The target is the Anaerobranca cell fate regulator YlbF (YheA/YmcA/DUF963 family).

Target sequence: MNIYDKAYELAKSLKELPEYKEYQRLAEIIKKDSNTLEILLDFRKKNYEIQKMQLAGKTVDPKKIEEGKKLYEIIKLNKYANDFLAMEYRLGKIILDLQRILGESIKMEFPVEDITH

Starting nanobody, numbered sequentially: QVQLQESGGGLVQAGGSLRLSCAASGTTDSIYVMGWYRQAPGKERELVAGIYRDGSTKYADSVKSRFTISRDNAKNTVYLQMNSLKPEDTAVYYCAALLRGYFAERYWGQGTQVTVSS

Predicted complex (target, then binder):
């Protein structure tokens, strides 16, 4: 079995995850509720803007993080939005764990200083 | 929920080398990126190097080719190999971790002093 066949088997297993199925089910419910969808999209935009700065190594104003956490507490009062975000978080962890496993598997580096002669 | 312990700082002559270590404990499977920042007296804390969960790295321009960040995931430890040290590298070096989560905060170690004498 070649490496791409194994990758497609992994992809099939991901699609069968209860977390993914529930994520999809909740997304369809939320799309039909314009008020919930609007609030969830605003939450995601604000979180993405902060996450982008943090991943670039930049420091984010703690007041912006606190304001986001207050918004998160409000959105948790909506059961569908809360459950959707919970599934997204769990799926995200699975994806990051897979990225770590792959990153540990092979080492692709070329020592520049060693090639001067 | 994450605690960071730095080690390996100290006094070294210009041109020398040091290796910093940062061990993470707690809910370490939630760590998204780890890295090193530094703060010289009277200056703002600045990014030195970072290593992401996928193994990719980022460096400040002032330390490229001289510093190398690496990771031992089995030990939840990152290392900063600092070669060809200069007096301007003198600073308190802080380990940092960014956890997964909505509106997540960055966690900091207590810092380790690196002093480079001429």
């Amino acid at each position: 079995m070649n490496i791409y066949d194994k990758a497609y088997e992994l992809a099939k297993s991901l699609k069968e995850l209860p977390e993914y199925k529930e994520y999809q089910r909740l997304a369809e419910i939320i799309k039909k509720d314009s008020n919930t969808l609007e609030i969830l999209l605003d939450f995601r935009k604000k979180n993405y803007e902060i996450q982008k700065m943090q991943l670039a190594g930049k420091t984010v104003d703690p007041k912006k993080i606190e304001e986001g956490k207050k918004l998160y507490e409000i959105i948790k009062l909506n059961k569908y939005a809360n459950d959707f975000l919970a599934m997204e978080y769990r799926l995200g962890k699975i994806i990051l764990d897979l990225q770590r496993i792959l990153g540990e598997s092979i080492k692709m580096e070329f020592p520049v200083e060693d090639i001067t002669h | 929920q994450v605690q960071l312990q730095e080690s390996g700082g100290g006094l070294v002559q210009a041109g020398g080398s040091l290796r910093l270590s940062c061990a993470a404990s707690g809910t370490t499977d939630s760590i998204y990126v780890m890295g090193w920042y530094r703060q010289a007296p009277g200056k703002e804390r600045e990014l030195v190097a970072g290593i992401y969960r996928d193994g990719s790295t980022k460096y400040a321009d002032s330390v490229k080719s001289r510093f190398t960040i690496s990771r031992d995931n089995a030990k939840n430890t990152v290392y900063l190999q600092m070669n060809s040290l200069k007096p301007e590298d003198t600073a308190v070096y802080y380990c940092a971790a960014l956890l997964r989560g909505y509106f997540a905060e960055r966690y900091w170690g207590q810092g380790t002093q690196v002093t480079v004498s001429s």

All structures and binding effects here are inferred by computation, not observed.

## Step 1

For binding to the target, Y32P/L98I/A104Y is predicted to be highly detrimental. In the starting design, the first baseline, binder Tyr32 rests against target Leu55 and Leu96, while binder Leu98 and the Ala104 backbone engage target Gln54. The variant cannot be placed reliably, so the cause is unresolved.

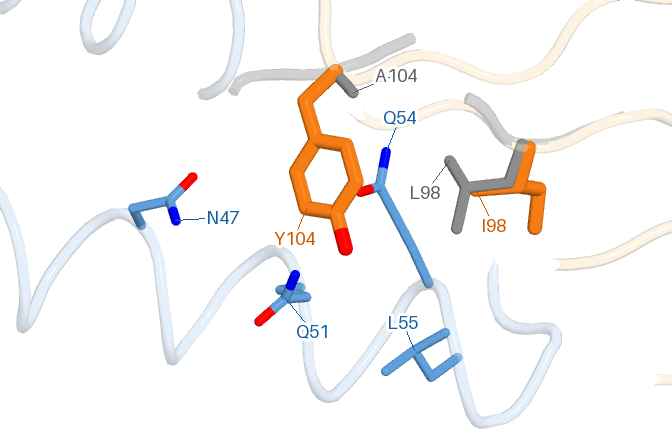
A104Y and L98I overlaid on the baseline pose near target Asn47, Gln51, Gln54 and Leu55, with old side chains gray, new ones orange and target residues blue. Each close-up shows one of several predicted models, with close polar atoms joined by dashes; the text counts only contacts that most of the models share.

## Step 2

With S30G/Y52W, the binder is predicted to be looser than the baseline. Binder position 30 stays peripheral. Lacking the tyrosine hydroxyl, Trp52 lies against target Leu55 instead of hydrogen bonding to its backbone, and binder Arg53 loses its salt bridge to target Asp97. Either polar loss could contribute.

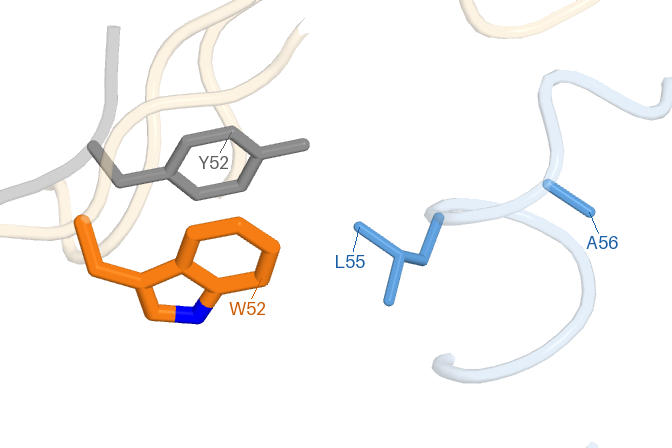
Y52W beside target Leu55 and Ala56.

## Step 3

In silico, Y52F/Y102R should lower affinity sharply. Binder Tyr102 sits among target Phe43, Asn47, Tyr72 and Leu85, hydrogen bonding to Glu88 and the Leu85 backbone. Arginine may suit this partly hydrophobic site poorly, and Phe52 has no hydroxyl for the target Leu55 backbone, but no dependable complex emerges to test either explanation.

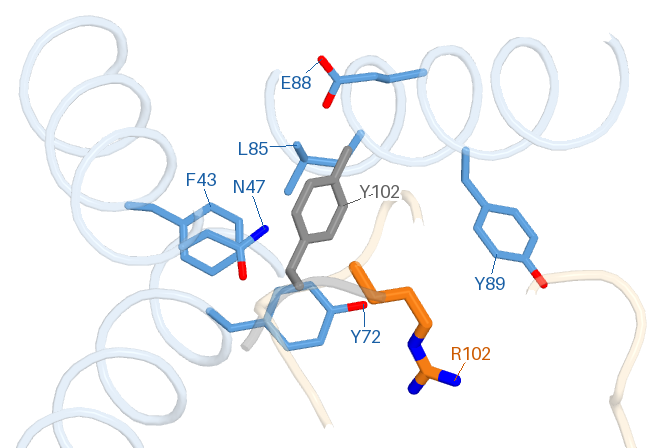
Y102R among target Phe43, Tyr72, Leu85 and Glu88.

## Step 4

Due to Y32K/A104N, the modelled interaction is severely undermined. A charged chain replaces the binder ring touching target Leu55 and Leu96, and a larger, polar residue replaces the alanine beside target Gln54. The resulting binding mode is too uncertain to assign new contacts.

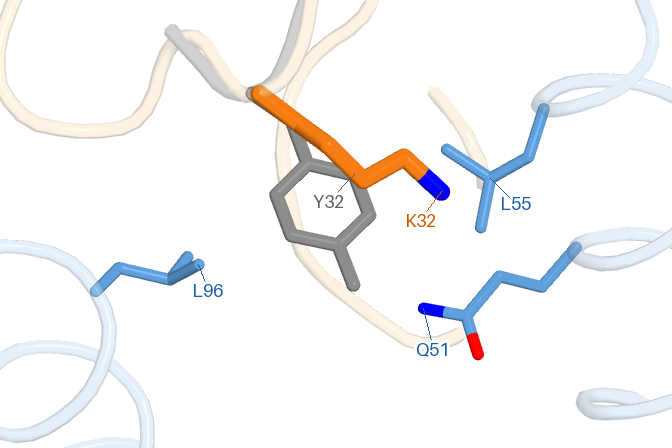
Y32K overlaid on the baseline pose near target Gln51, Leu55 and Leu96.

## Step 5

For this binder, R53V/R106M is predicted to help binding, and the variant becomes the baseline. Val53 gives up the salt bridge to target Asp97 but keeps contact with target Leu96 and Arg100, plausibly relieving repulsion from the latter. Met106 leans on target Gln54 where arginine bonded to its backbone.

The binder also repositions: its Tyr37 moves a hydrogen bond from the backbone of target Gly57 to that of Leu55, and its Tyr32 draws away from target Leu55 and Leu96. Neither mutation can be credited alone.

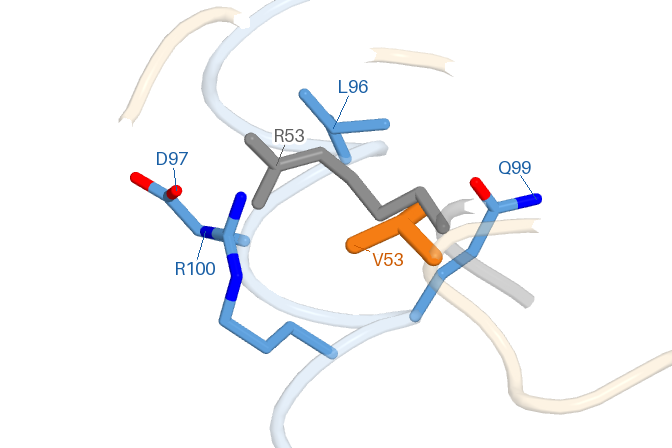
R53V near target Leu96, Asp97, Gln99 and Arg100.

## Step 6

R100T/E105T is computed to be strongly detrimental to binding. Binder Arg100 spans target Tyr89, Lys93 and Leu96 and bonds to the Tyr89 backbone, whereas the shorter Thr100 reaches only Leu96. Thr105 forfeits the salt bridge to target Lys69. The binder also moves, breaking the backbone hydrogen bond from its Ala104 to target Gln54.

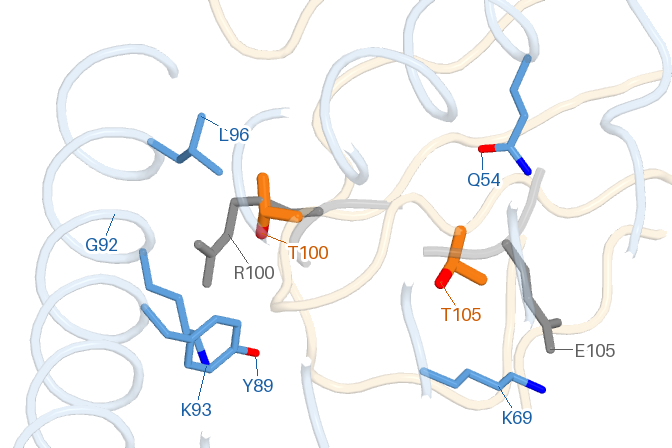
R100T and E105T with target Gln54, Lys69, Tyr89, Lys93 and Leu96.

## Step 7

With Y59T/R100N, predicted binding is on par with the baseline, which is retained. Binder position 59 makes no persistent contact in either form, and Asn100 merely grazes target Tyr89. The arginine's contacts therefore seem dispensable, and their loss alone is unlikely to explain step 6.

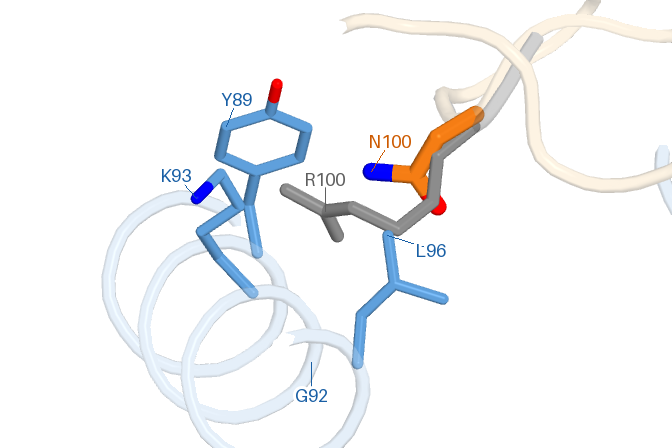
R100N near target Tyr89, Gly92, Lys93 and Leu96.

## Step 8

In silico, G101R/Y102T should greatly reduce affinity. Binder Arg101 only brushes target Tyr89. Thr102 still meets target Phe43, Tyr72 and Leu85 and gains a backbone bond to Asn47, but loses the tyrosine's hydrogen bonds to Leu85 and Glu88. Binder Arg100 also releases target Tyr89. New polar contacts from CDR1 apparently fail to compensate.

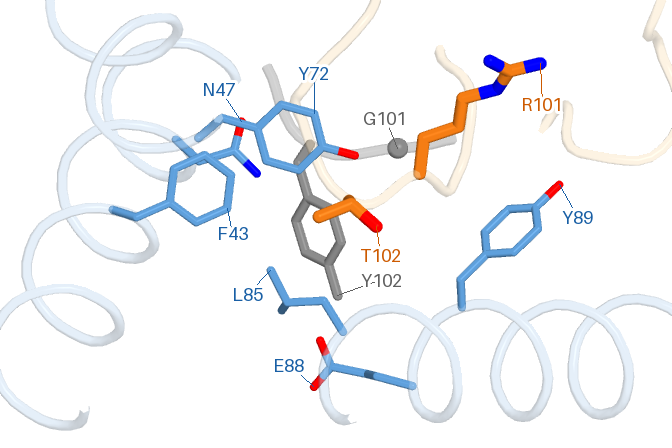
Y102T and G101R among target Phe43, Tyr72, Leu85, Glu88 and Tyr89.

## Step 9

R100F/A104L weakens the modelled interaction. Binder Phe100 trades arginine's hydrogen bond for a ring across target Tyr89, Gly92, Lys93 and Leu96, and Leu104 adds contact with target Gln51 and Leu55. However, binder Arg45, Leu98 and Phe103 lose contact with target Gly57, Gln51 and Lys46, respectively. The bulk of Leu104 may disturb its neighbors.

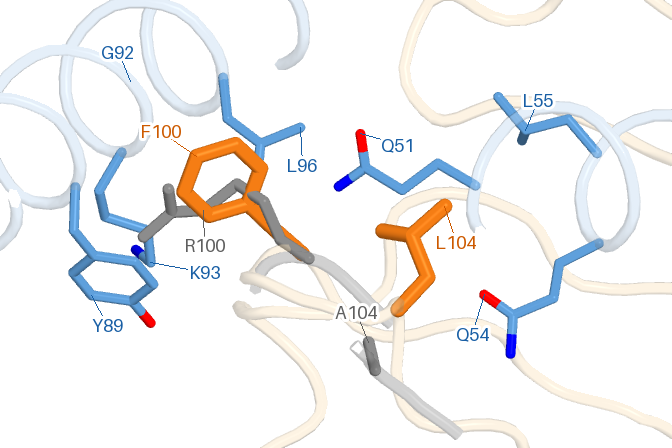
R100F and A104L with target Gln51, Leu55, Tyr89 and Leu96.

## Step 10

D29Y/V53I is expected to hinder binding greatly. In the baseline, the binder Asp29 backbone bonds to target Arg100, and binder Val53 touches that arginine and target Leu96. Both replacements are larger and might crowd this patch, but there is no trustworthy placement to confirm it.

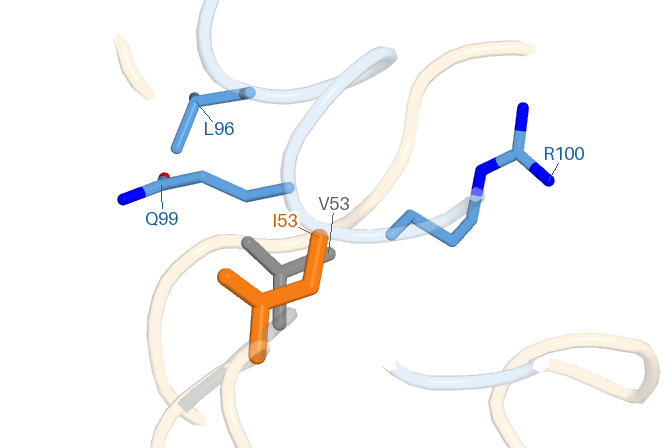
V53I near target Leu96, Gln99 and Arg100.

## Step 11

For binding to the target, D54G/E105P is predicted to be neutral, and it is not kept. Binder Gly54 retains only slight contact with target Gln99, and Pro105 cannot form the salt bridge to target Lys69. Neither acidic side chain appears essential.

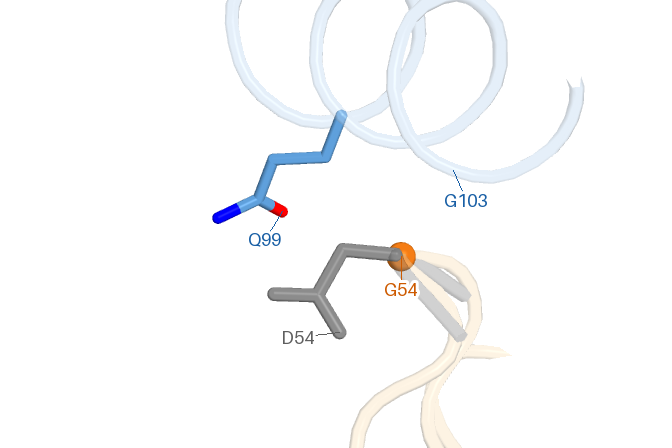
D54G beside target Gln99 and Gly103.

## Step 12

With D29E/Y59F, computed binding roughly matches the baseline, which stands. Binder Glu29 loses the backbone bond to target Arg100, position 59 remains unengaged, and binder Tyr32 regains target Leu96. These changes may be minor or may cancel.

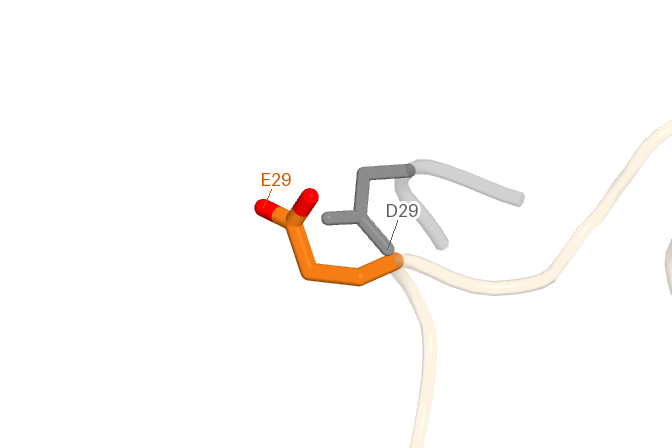
D29E, with no target residue near enough to show.

## Step 13

In silico, Y52W/R100F should raise affinity, and both mutations enter the baseline. Neither tyrosine nor tryptophan at binder position 52 holds a lasting contact here. Phe100 loses arginine's hydrogen bond but covers target Gly92 as well as Tyr89, Lys93 and Leu96. Glycine leaves room on a helix surface for a flat ring, a plausible source of the gain, although Trp52 may contribute. The result also casts suspicion on A104L in step 9.

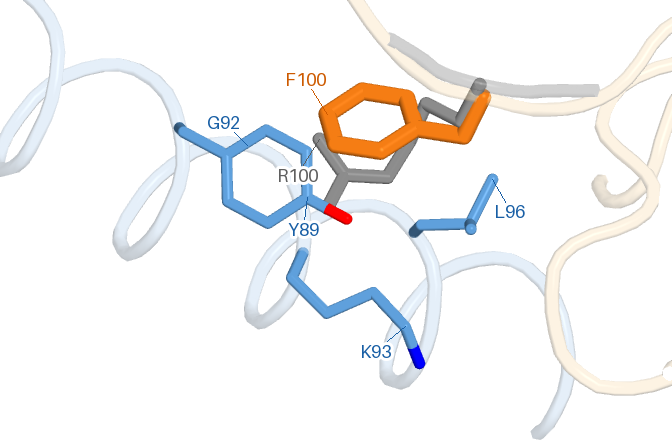
R100F against target Tyr89, Gly92, Lys93 and Leu96.

## Step 14

Due to V53F/L99I/M106Q, the predicted interaction is much weaker. Binder Phe53 exchanges target Arg100 for Gln99, Gln106 leaves target Gln54, and position 99 stays unengaged. The binder shifts, and its Tyr37 and Arg45 lose their bonds to the target Leu55 and Gly57 backbones, though Tyr37 finds Gly57 instead. This partly reverses the rearrangement of step 5, which may explain the loss.

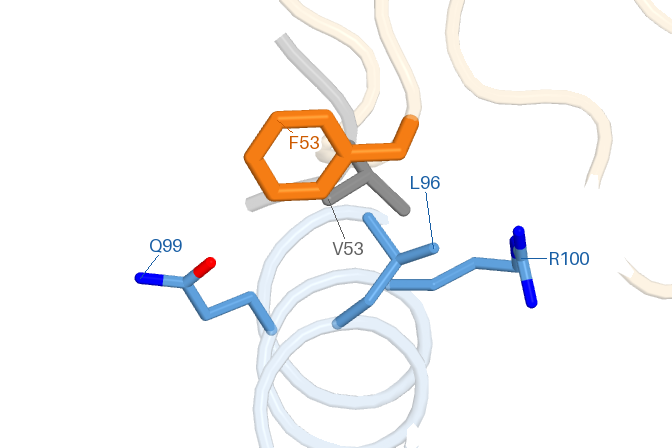
V53F near target Leu96, Gln99 and Arg100.

## Step 15

For this binder, D54Q/F103V is predicted to hinder binding. Binder position 54 still touches target Gln99. Phe103 fills a site formed by target Phe43, Lys46, Asn47, Ile50 and Gly68, whereas valine reaches only Phe43 and Asn47, probably underfilling it. The flanking binder residues Tyr102 and Ala104 also lose hydrogen bonds to target Glu88 and Gln54.

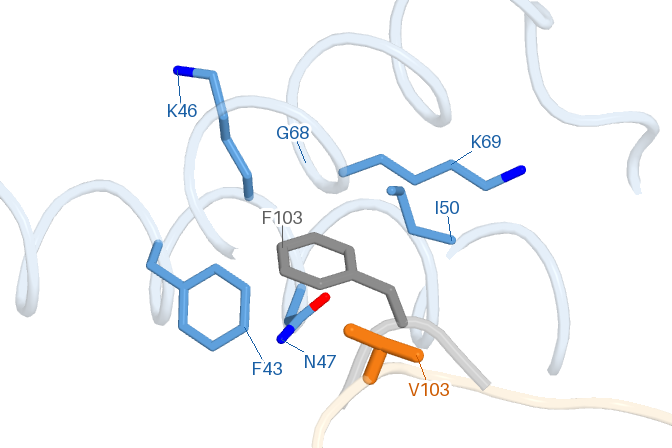
F103V among target Phe43, Lys46, Asn47, Ile50 and Gly68.

## Step 16

L98Q/F100L/G101V is computed to be very detrimental to binding. Binder Gln98 replaces nonpolar contact with target Gln51 and Leu55 by hydrogen bonds to Gln51 and Gln54. Leu100 keeps target Gly92 and Leu96 but loses Tyr89 and Lys93. Val101 adds no stable contact and may restrict a loop that glycine leaves flexible.

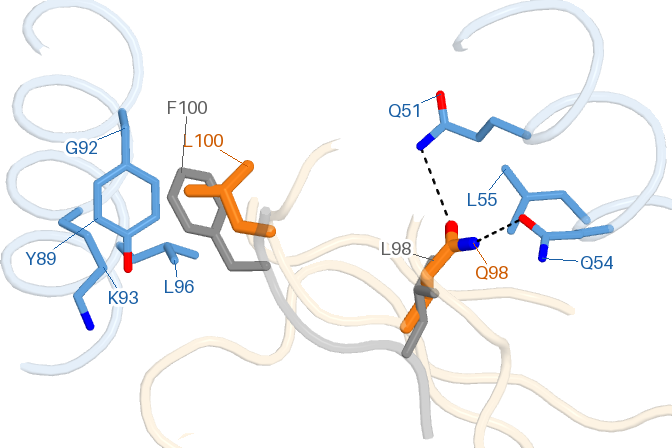
F100L and L98Q with target Gln51, Gln54, Leu55, Tyr89 and Leu96.

## Step 17

With S30V/V33L/F100W, the binder is expected to be looser than the baseline. Binder Val30 remains marginal, Leu33 closes on target Leu55, and Trp100 keeps the phenylalanine's contacts while bonding to the target Tyr89 backbone. Binder Leu98 loses target Leu55, but otherwise the contacts do not explain the decline.

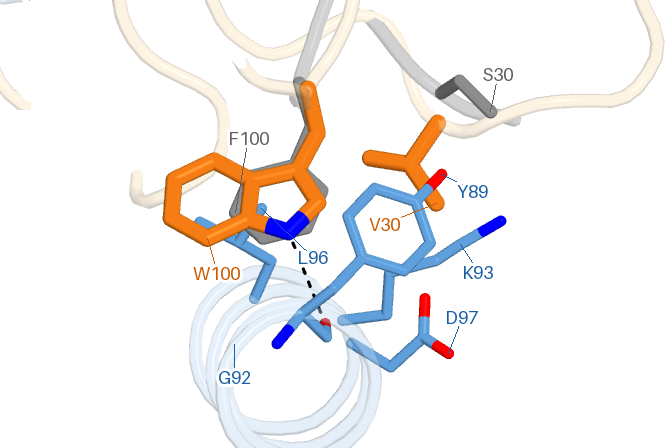
F100W and S30V near target Tyr89, Lys93, Leu96 and Asp97.

## Step 18

In silico, D54G/F100N should lower affinity. Binder Gly54 largely withdraws from target Gln99, and Asn100 retains only target Leu96. Because D54G is tolerated in step 11, removal of the aromatic ring is the likelier cause.

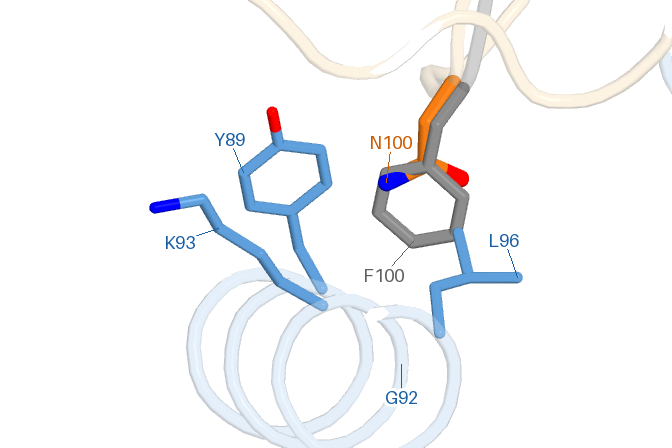
F100N near target Tyr89, Gly92, Lys93 and Leu96.

## Step 19

Y32Q/V33Y/A104S reinforces the modelled interaction and is carried forward. Binder Tyr33 settles against target Leu55, which valine scarcely reaches. Gln32 stays peripheral, and the small Ser104 preserves the backbone bond to target Gln54. Binder Trp52 and Val53 gain contact with target Leu55 and Gln99, respectively, while binder Asn73 loses its hydrogen bond to target Glu104. Fuller burial of Leu55 is a plausible explanation, though no mutation is isolated.

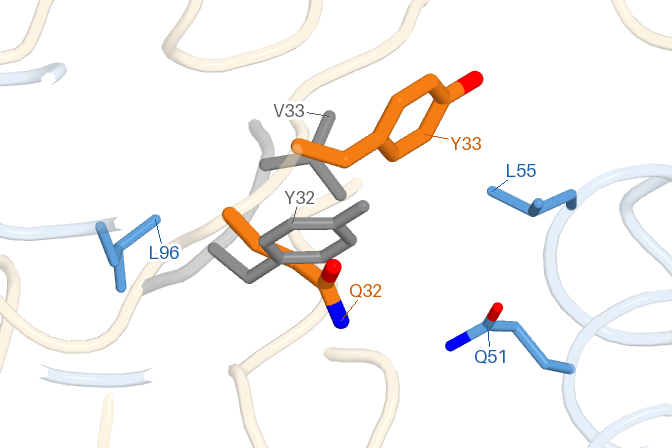
Y32Q and V33Y beside target Gln51, Leu55 and Leu96.

## Final design

The best design comes from step 19. It carries Y32Q/V33Y/Y52W/R53V/R100F/A104S/R106M and is predicted to bind far better than the start, with a confidently modelled interface.

Final sequence: QVQLQESGGGLVQAGGSLRLSCAASGTTDSIQYMGWYRQAPGKERELVAGIWVDGSTKYADSVKSRFTISRDNAKNTVYLQMNSLKPEDTAVYYCAALLFGYFSEMYWGQGTQVTVSS

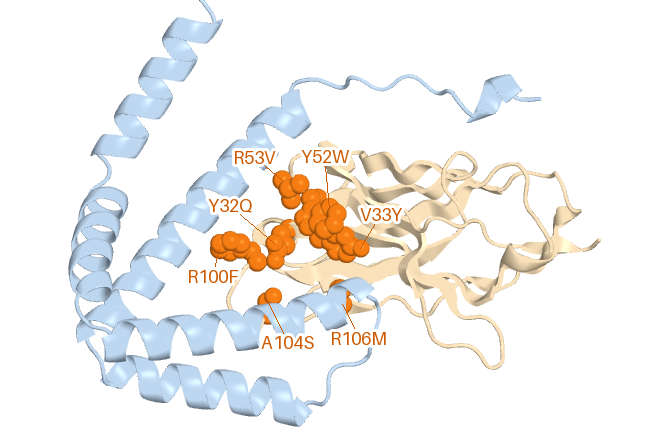
The final complex, with the target pale blue, the binder pale orange and mutated side chains as orange spheres.

The predictions favor an aromatic CDR3 laid against the target's helices. Binder Phe100 covers the surface around target Gly92, Phe103 fills the site by target Phe43 and Ile50, and Tyr102 combines ring contacts with hydrogen bonds to target Leu85 and Glu88. They also favor surrounding target Leu55 with binder Tyr33, Tyr37, Trp52 and Leu98, and facing target Leu96 and Arg100 with a compact, uncharged Val53. Target Gln54 is best served by binder Met106 and the backbone of a small residue at 104.

Designs fare worse with nonaromatic residues at binder positions 102 or 103, replacements for Phe100 or Gly101, isoleucine or phenylalanine at 53, or residues larger than serine at 104. Each warning is tentative because the mutations occur in combination. Binder positions 54, 59 and 105 appear more permissive, and the predictions generally favor well-fitted nonpolar contact over preserving salt bridges.